# Side-chain substitutions in a minibinder for N-(5'-phosphoribosyl)anthranilate isomerase

The target was N-(5'-phosphoribosyl)anthranilate isomerase.

Target sequence: MSNVRSKICGITRIEDALAAAEAGADAIGFVFYAKSPRAVDVRQARAIIAELPPFVTTVGLFVNASRCELNEILEVVPLDLLQFHGDETPQDCEGYHRPWIKALRVRPGDDLEAACRLYAGARGILLDTYVPGVPGGTGEAFDWSLVPARLGKPIILAGGLSADNVGQAIAQVKPYAVDVSGGVEQAKGIKDAAKIEAFMRAVKQA

Starting minibinder: GEVEAFERFKARAEEDGEFDESFEEAFRGIMNNPGMSDDEKSFELQDLIHAIQARVSQTEPFLAFRDAVSAFVHPDL

Predicted starting complex, target first:
């Protein structure tokens, strides 16, 4: 039985948030990036959060949001944790009085240890291993040996995860947490409760 | 689109004394390379954005350029 934590990201509906919580997810994520098919506005996010049990962490995902935009969202949406998934500098991530994580894309040759040092204020580093356009990408593709055995911060492994591969990813990387979005969907932004349940079983059994 | 946004960024960065010709060489080399896959373009554009924002003021034209290329750089959210 693994102690690896889990986040279900891209929640757009109350029923999907509740399915994630019932399956035992530690966190759910809301995408505040208008170009995403999973985007939510403040009204949707508030309505969903109002229905959550109290020990589910609420995570807001942002891509290059201005301080004004982010402060407006934080004023009305009770987010517990901020996920900066864009090109934000370390300075851009500070000053919101919320813990935050930084997403970094993983490819050969990247110095992930230097990136962790650069984002010193981050409570964790999310490693995004999804590479669009790679044939068979999730089943064949990602070489988890690119993830260092130790970084100076908790590792959240993301990108192309599903019930079919998360056990292997956990066994090899030994992350603090895993993050899934599309791998538990029936359509973009619409979760599939049976896929969520299967994913959570695979995480627990890893 | 992306070319127009780059030209506006270039003009402002030149006015401010912050433009480096290597930015334009890199941008056009990425956008006009028929041998570069979408994945390669995504990573190369991100590297370029990071190199630029480390060296120039984050003006409105720069932010508009970064936004104009965001679909190539952040496709999976």
């Amino acid at each position: 039985m693994s102690n690896v934590r889990s986040k279900i990201c891209g929640i757009t509906r109350i029923e999907d948030a509740l399915a994630a919580a019932e399956a035992g997810a530690d966190a759910i994520g809301f995408v505040f990036y208008a170009k995403s098919p999973r985007a939510v506005d403040v009204r949707q996010a508030r309505a969903i959060i109002a229905e959550l049990p109290p020990f589910v962490t609420t995570v807001g995902l942002f891509v290059n949001a201005s301080r004004c935009e982010l402060n407006e969202i934080l004023e009305v949406v009770p987010l517990d944790l901020l996920q900066f998934h864009g090109d934000e500098t370390p300075q851009d991530c500070e000053g919101y009085h919320r813990p935050w994580i930084k997403a970094l894309r993983v490819r050969p040759g990247d110095d992930l240890e230097a990136a962790c040092r650069l984002y010193a204020g981050a409570r964790g580093i999310l490693l995004d291993t999804y590479v669009p356009g790679v044939p068979g990408g999730t089943g064949e593709a990602f070489d988890w040996s690119l993830v260092p055995a130790r970084l100076g911060k908790p590792i959240i492994l993301a990108g192309g995860l599903s019930a079919d591969n998360v056990g292997q990813a956990i066994a090899q990387v030994k992350p603090y947490a895993v993050d899934v979005s599309g791998g538990v969907e029936q359509a973009k932004g619409i979760k599939d409760a049976a896929k969520i349940e299967a994913f959570m079983r695979a995480v627990k059994q890893a | 689109g992306e070319v127009e946004a780059f030209e506006r960024f270039k003009a402002r960065a030149e006015e401010d004394g912050e433009f480096d010709e290597s930015f334009e060489e890199a941008f056009r080399g990425i956008m006009n390379n028929p041998g570069m896959s979408d994945d390669e373009k995504s990573f190369e554009l991100q590297d370029l954005i990071h190199a630029i924002q480390a060296r120039v003021s984050q003006t409105e034209p720069f932010l508009a350029f970064r936004d104009a290329v965001s679909a190539f750089v952040h496709p999976d959210l």

Nothing here was measured: every structure and outcome is a computed prediction.

## Helices 3 and 4 and the tail

The first variant was D47L+R66Q. In the starting design, the initial reference, binder Asp47 formed a salt bridge with target Arg107, and binder Arg66 lay against target Asn64 and Asp87. The variant was predicted to bind far worse. It could not be placed reliably on the target; losing the salt bridge may have mattered, but neither substitution was tested alone.

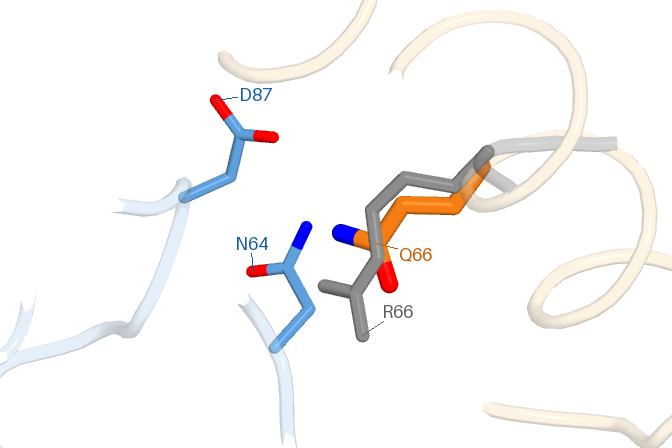
R66Q overlaid on the reference pose near target Asn64 and Asp87, with the old side chain gray, the new one orange and target residues blue. Each close-up shows one of several predicted models, with close polar atoms joined by dashes; the description keeps to bonds found in a majority of the models.

S70A+L77M changed a serine hydrogen-bonded to target Tyr33 and Lys35, and the terminal leucine, which nestled against target Tyr33, Leu61 and His85 while its backbone bonded to Ser36 and Arg38. The modelled interface became much weaker. The binder shifted, Ala70 only grazed target Asn64, and Met77 lost target His85 and Ser36. Binder Asp67 also lost its backbone bond to target Lys35. Either the missing hydroxyl or methionine's different shape could have been responsible.

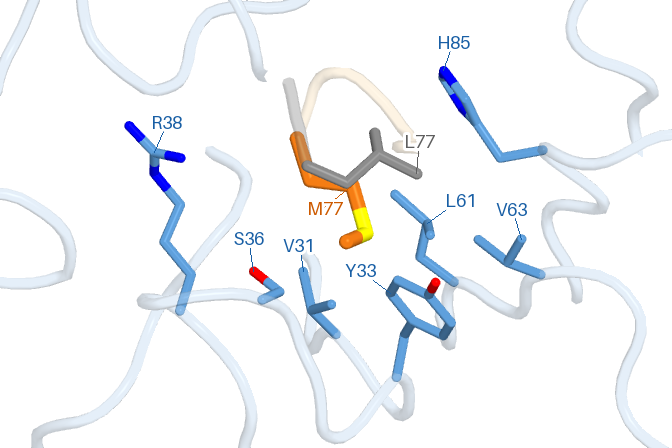
L77M among target Tyr33, Ser36, Arg38, Leu61 and His85.

Q46W replaced a helix 3 glutamine that hydrogen-bonded to target Asp87 and Arg105. The predicted outcome was a large loss, with no dependable binding geometry. Glutamine's amide can donate to a carboxylate while accepting from an arginine, a double role that tryptophan presumably could not fill.

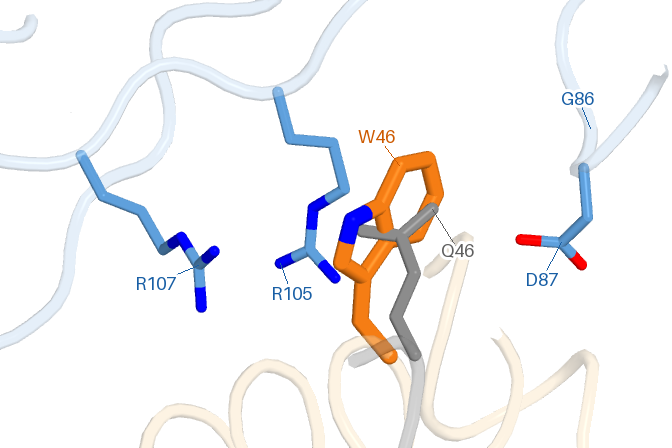
Q46W beside target Gly86, Asp87, Arg105 and Arg107.

E44D+H50N altered a glutamate that brushed target Arg107 and a histidine that leaned on and hydrogen-bonded to target Asp87. The change was computed to reduce affinity sharply. Neither new residue held a lasting contact, possibly for lack of reach. New interactions elsewhere, including a salt bridge from binder Arg66 to target Asp92, did not compensate.

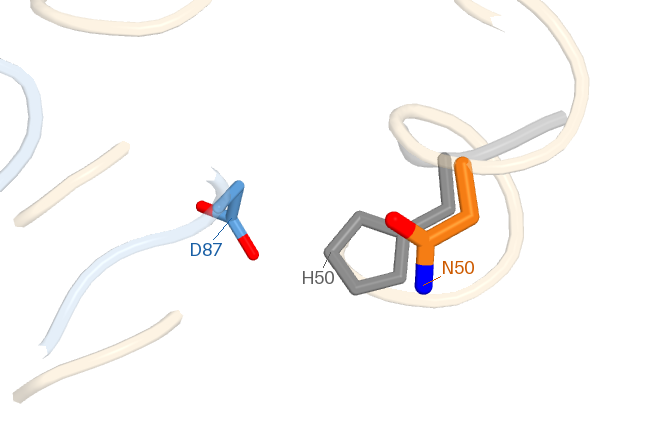
H50N near target Asp87.

In S42Q+Q58L, the original serine hydrogen-bonded to target Arg105, and the loop glutamine just reached target Thr89. Versus the reference, predicted binding was far worse. Gln42 found no stable partner, Leu58 only skimmed target Thr89 and Asp92, and binder Gln46 lost its bond to target Asp87. Disruption of this polar network was a plausible cause.

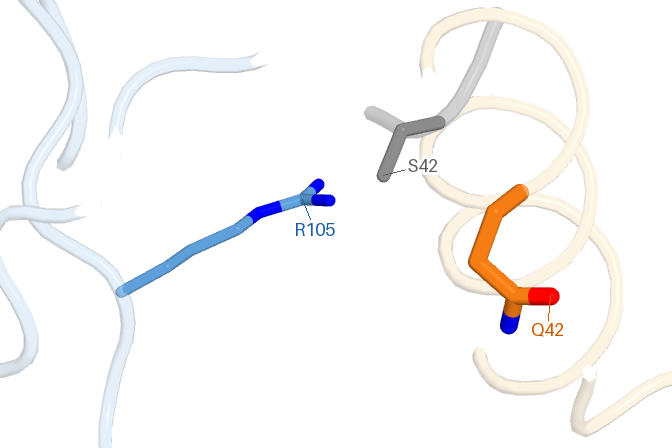
S42Q near target Arg105.

S42N+E44D+D76M+L77I combined substitutions facing target Arg105 and Arg107 with two in the tail, where binder Asp76 rested on target Tyr130 and Leu77 on target Tyr33, Leu61 and His85. The computed interface became far weaker. With no trustworthy pose, the damage could not be traced to any one substitution.

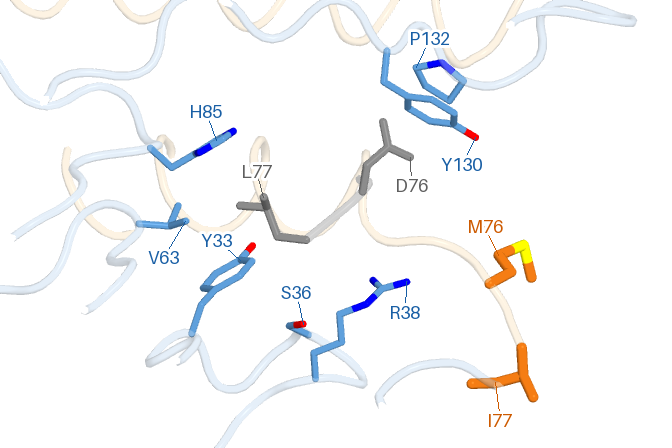
D76M+L77I overlaid on the reference pose, near target Tyr33, His85, Tyr130 and Pro132.

## The start of helix 3 and the C-terminal loop

D39L replaced an aspartate in marginal contact with target Val131, Pro132 and Gly133. For predicted binding it was a wash, and it was not kept. Leu39 settled against target Pro132, but that nonpolar contact apparently offered little net benefit.

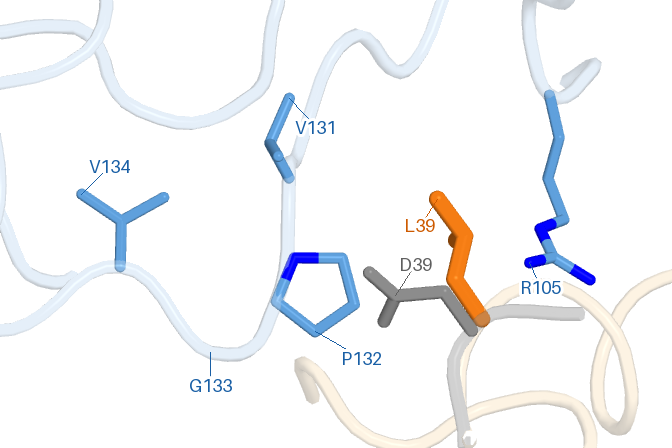
D39L beside target Val131, Pro132 and Gly133.

D39V+F43V+D76W+L77Y changed that same aspartate, the phenylalanine lying along target Arg105 and Arg107, and the tail residues touching target Tyr130 and the Leu61 patch. The set was predicted to be strongly affinity-reducing. No convincing complex emerged, so a crowded tail and lost aromatic packing were only candidate explanations.

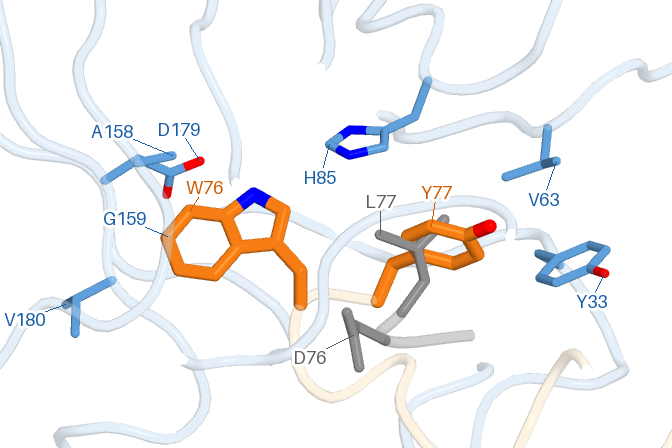
D76W+L77Y with target Tyr33, Val63, His85 and Asp179.

Q46N shortened the glutamine linking target Asp87 and Arg105 by one methylene. The variant was modelled as binding far worse than the reference, and its placement was uncertain. Since the amide was retained, reach probably mattered as well as hydrogen-bonding chemistry.

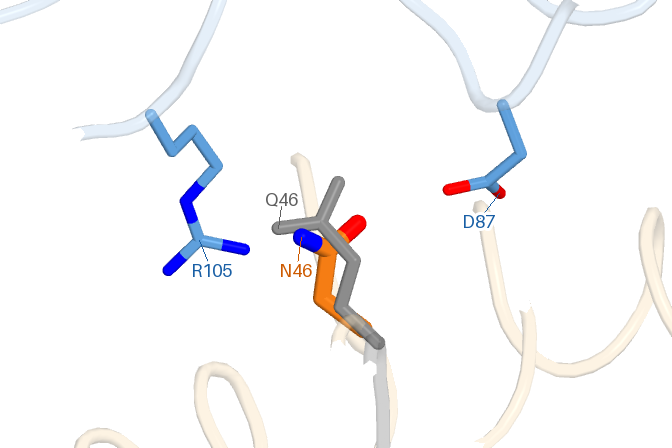
Q46N with target Asp87 and Arg105.

D39Q+H74F replaced the aspartate near target Pro132 and a tail histidine that touched target Val63 and Gly86 and hydrogen-bonded to Asp87. The predicted interface became stronger, and this variant became the reference. Gln39 rested on target Pro132, while Phe74 contacted target Val63, His85, Gly86 and Asp87. Broader packing may have outweighed the lost hydrogen bond and a new like-charge approach of binder Asp76 to target Asp128, although neither substitution was isolated.

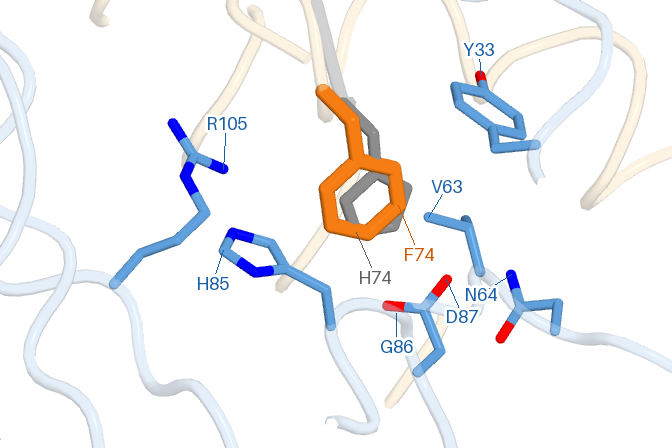
H74F among target Val63, His85, Gly86 and Asp87.

## Around target Asp87, Asp92 and Arg105

S42Y+Q46K changed the serine bonded to target Arg105 through side chain and backbone, along with the glutamine bridging target Asp87 and Arg105. Against the new reference, the computed result was a heavy loss. No reliable pose was found. Lysine cannot accept a hydrogen bond and might have repelled the arginine, while tyrosine might have been too bulky.

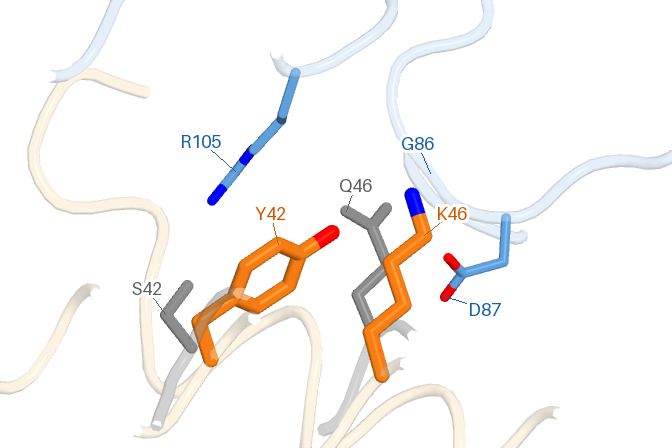
S42Y+Q46K near target Gly86, Asp87 and Arg105.

Q46F put a nonpolar ring in place of the same bridging amide. This was predicted to lower affinity greatly, again without a well-defined complex. Phenylalanine could supply none of the amide's hydrogen bonds, consistent with a specific need for glutamine here.

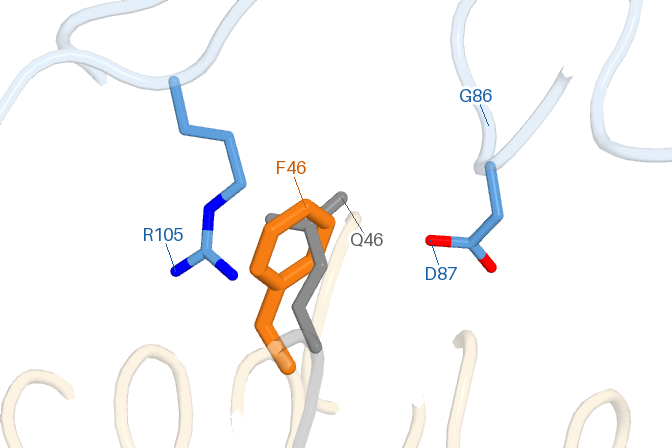
Q46F near target Gly86, Asp87 and Arg105.

Q58R changed a residue in the loop between helices 3 and 4 that had no persistent target contact in the reference. The variant was predicted to bind better and became the reference, retaining D39Q+H74F. Arg58 formed a salt bridge with target Asp92. Its length and positive charge probably let an otherwise idle position engage that carboxylate.

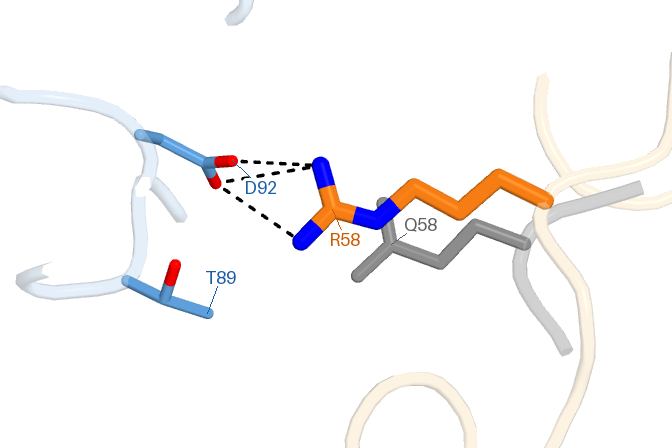
Q58R with target Thr89 and Asp92.

I49R replaced a helix 3 isoleucine that sat against target Asp87. The modelled interface became much weaker. Arg49 made a salt bridge to that aspartate, but binder Gln46 lost its bond to it, and binder Ser70 lost its bond to target Tyr33. The arginine may have displaced the glutamine from a more valuable interaction.

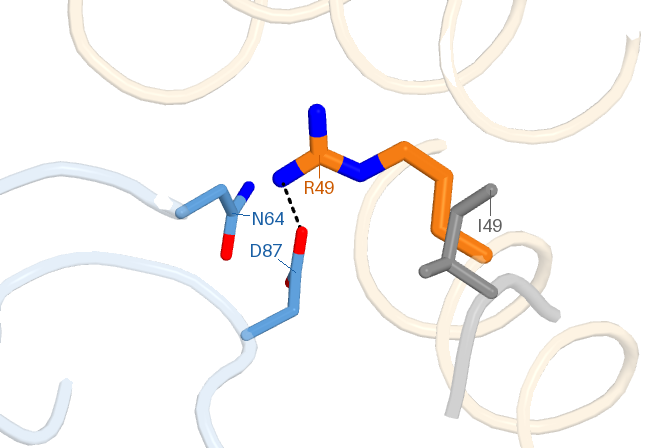
I49R beside target Asn64 and Asp87.

S42Q+R66H changed the serine bonded to target Arg105 and the arginine lying over target Asn64 and Asp87. The predicted outcome was a loss, though milder than the earlier ones. His66 hydrogen-bonded to those same partners, and Gln42 bonded to target Arg105 without the former backbone bond. Among other changes, binder Gln46 lost target Arg105 and binder Phe43 lost target Val106, so the new bonds seemingly did not repay the disturbance.

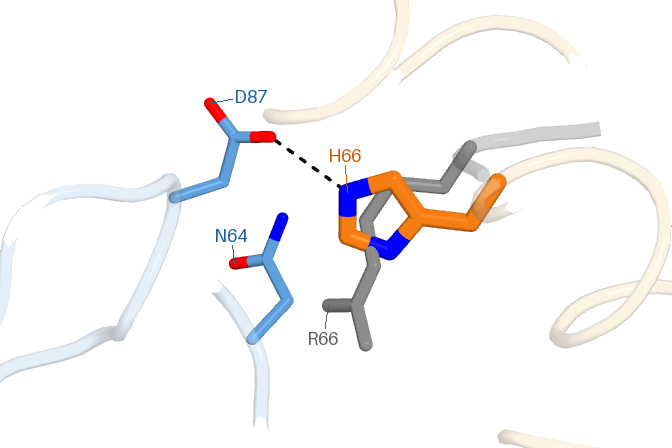
R66H with target Asn64 and Asp87.

## Helix 4, the tail and the middle of helix 3

R66S+L77F shortened the arginine covering target Asn64 and Asp87 and enlarged the leucine seated against target Tyr33, Leu61 and His85. The pair was computed to be strongly affinity-reducing. There was no credible pose from which to read a cause, though lost helix 4 packing or an oversized terminal residue could have contributed.

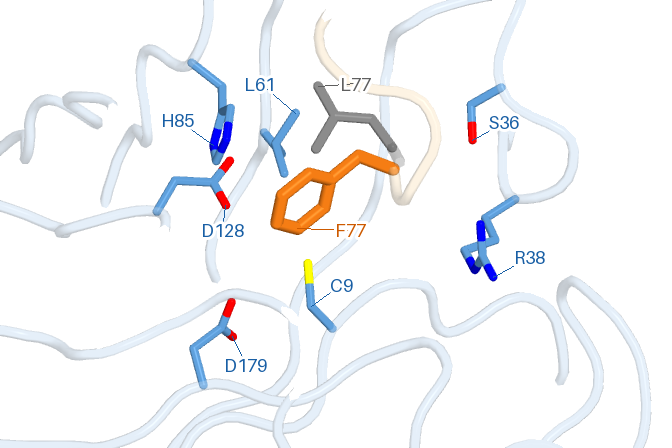
L77F among target Ser36, Arg38, Leu61 and His85.

In E2M+K41R+H50R+A51V, the only original residue with a steady target contact was His50, which touched and hydrogen-bonded to target Asp87. The variant was predicted to bind better than the reference, and all four substitutions were kept. Arg50 formed a salt bridge with target Asp87, while the other three still made no lasting contact.

Elsewhere, binder Glu44 and Asp76 gained salt bridges to target Arg107 and Lys188, respectively. Binder Ser70 switched from target Tyr33 to Asn64, and binder Asp67 let go of target Lys35. Better charge pairing was a reasonable explanation, but Arg50 could not be given sole credit.

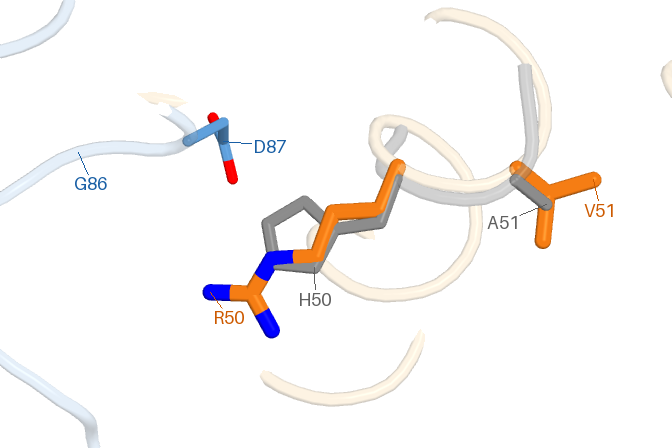
H50R+A51V near target Gly86 and Asp87.

## The whole interface

That variant was the best overall, carrying E2M+D39Q+K41R+H50R+A51V+Q58R+H74F. It was predicted to bind far better than the starting design, with a confidently modelled interface.

Final sequence: GMVEAFERFKARAEEDGEFDESFEEAFRGIMNNPGMSDQERSFELQDLIRVIQARVSRTEPFLAFRDAVSAFVFPDL

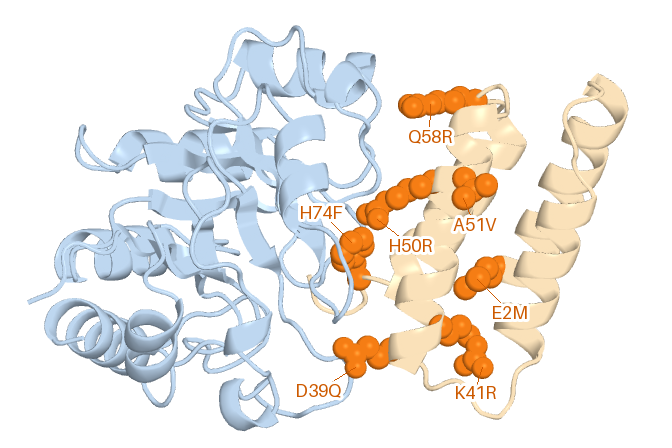
The final complex, with the target pale blue, the binder pale orange and side chains that differ from the start as orange spheres.

The predictions favored a polar helix 3 face matched to target Asp87, Arg105 and Arg107. At its center was binder Gln46, where shorter and aromatic replacements each fared badly. Around it sat a small hydrogen-bonding Ser42, aromatic Phe43, acidic Glu44 and Asp47, and nonpolar Ile49. Arginine at binder position 58, facing target Asp92, was the one improvement traced to a single substitution, while arginine at 50 belonged to a favorable combination.

In the tail, the favored design placed hydrophobic Phe74 against target Val63 and His85 and kept Leu77 against target Leu61 and His85. Every variant that changed binder Ser42, Arg66 or Leu77 lost predicted affinity, though always alongside other substitutions. The predictions therefore favored leaving those residues alone, avoiding arginine at 49, and adding charge pairs only where Gln46 could keep its hold on target Asp87 and Arg105.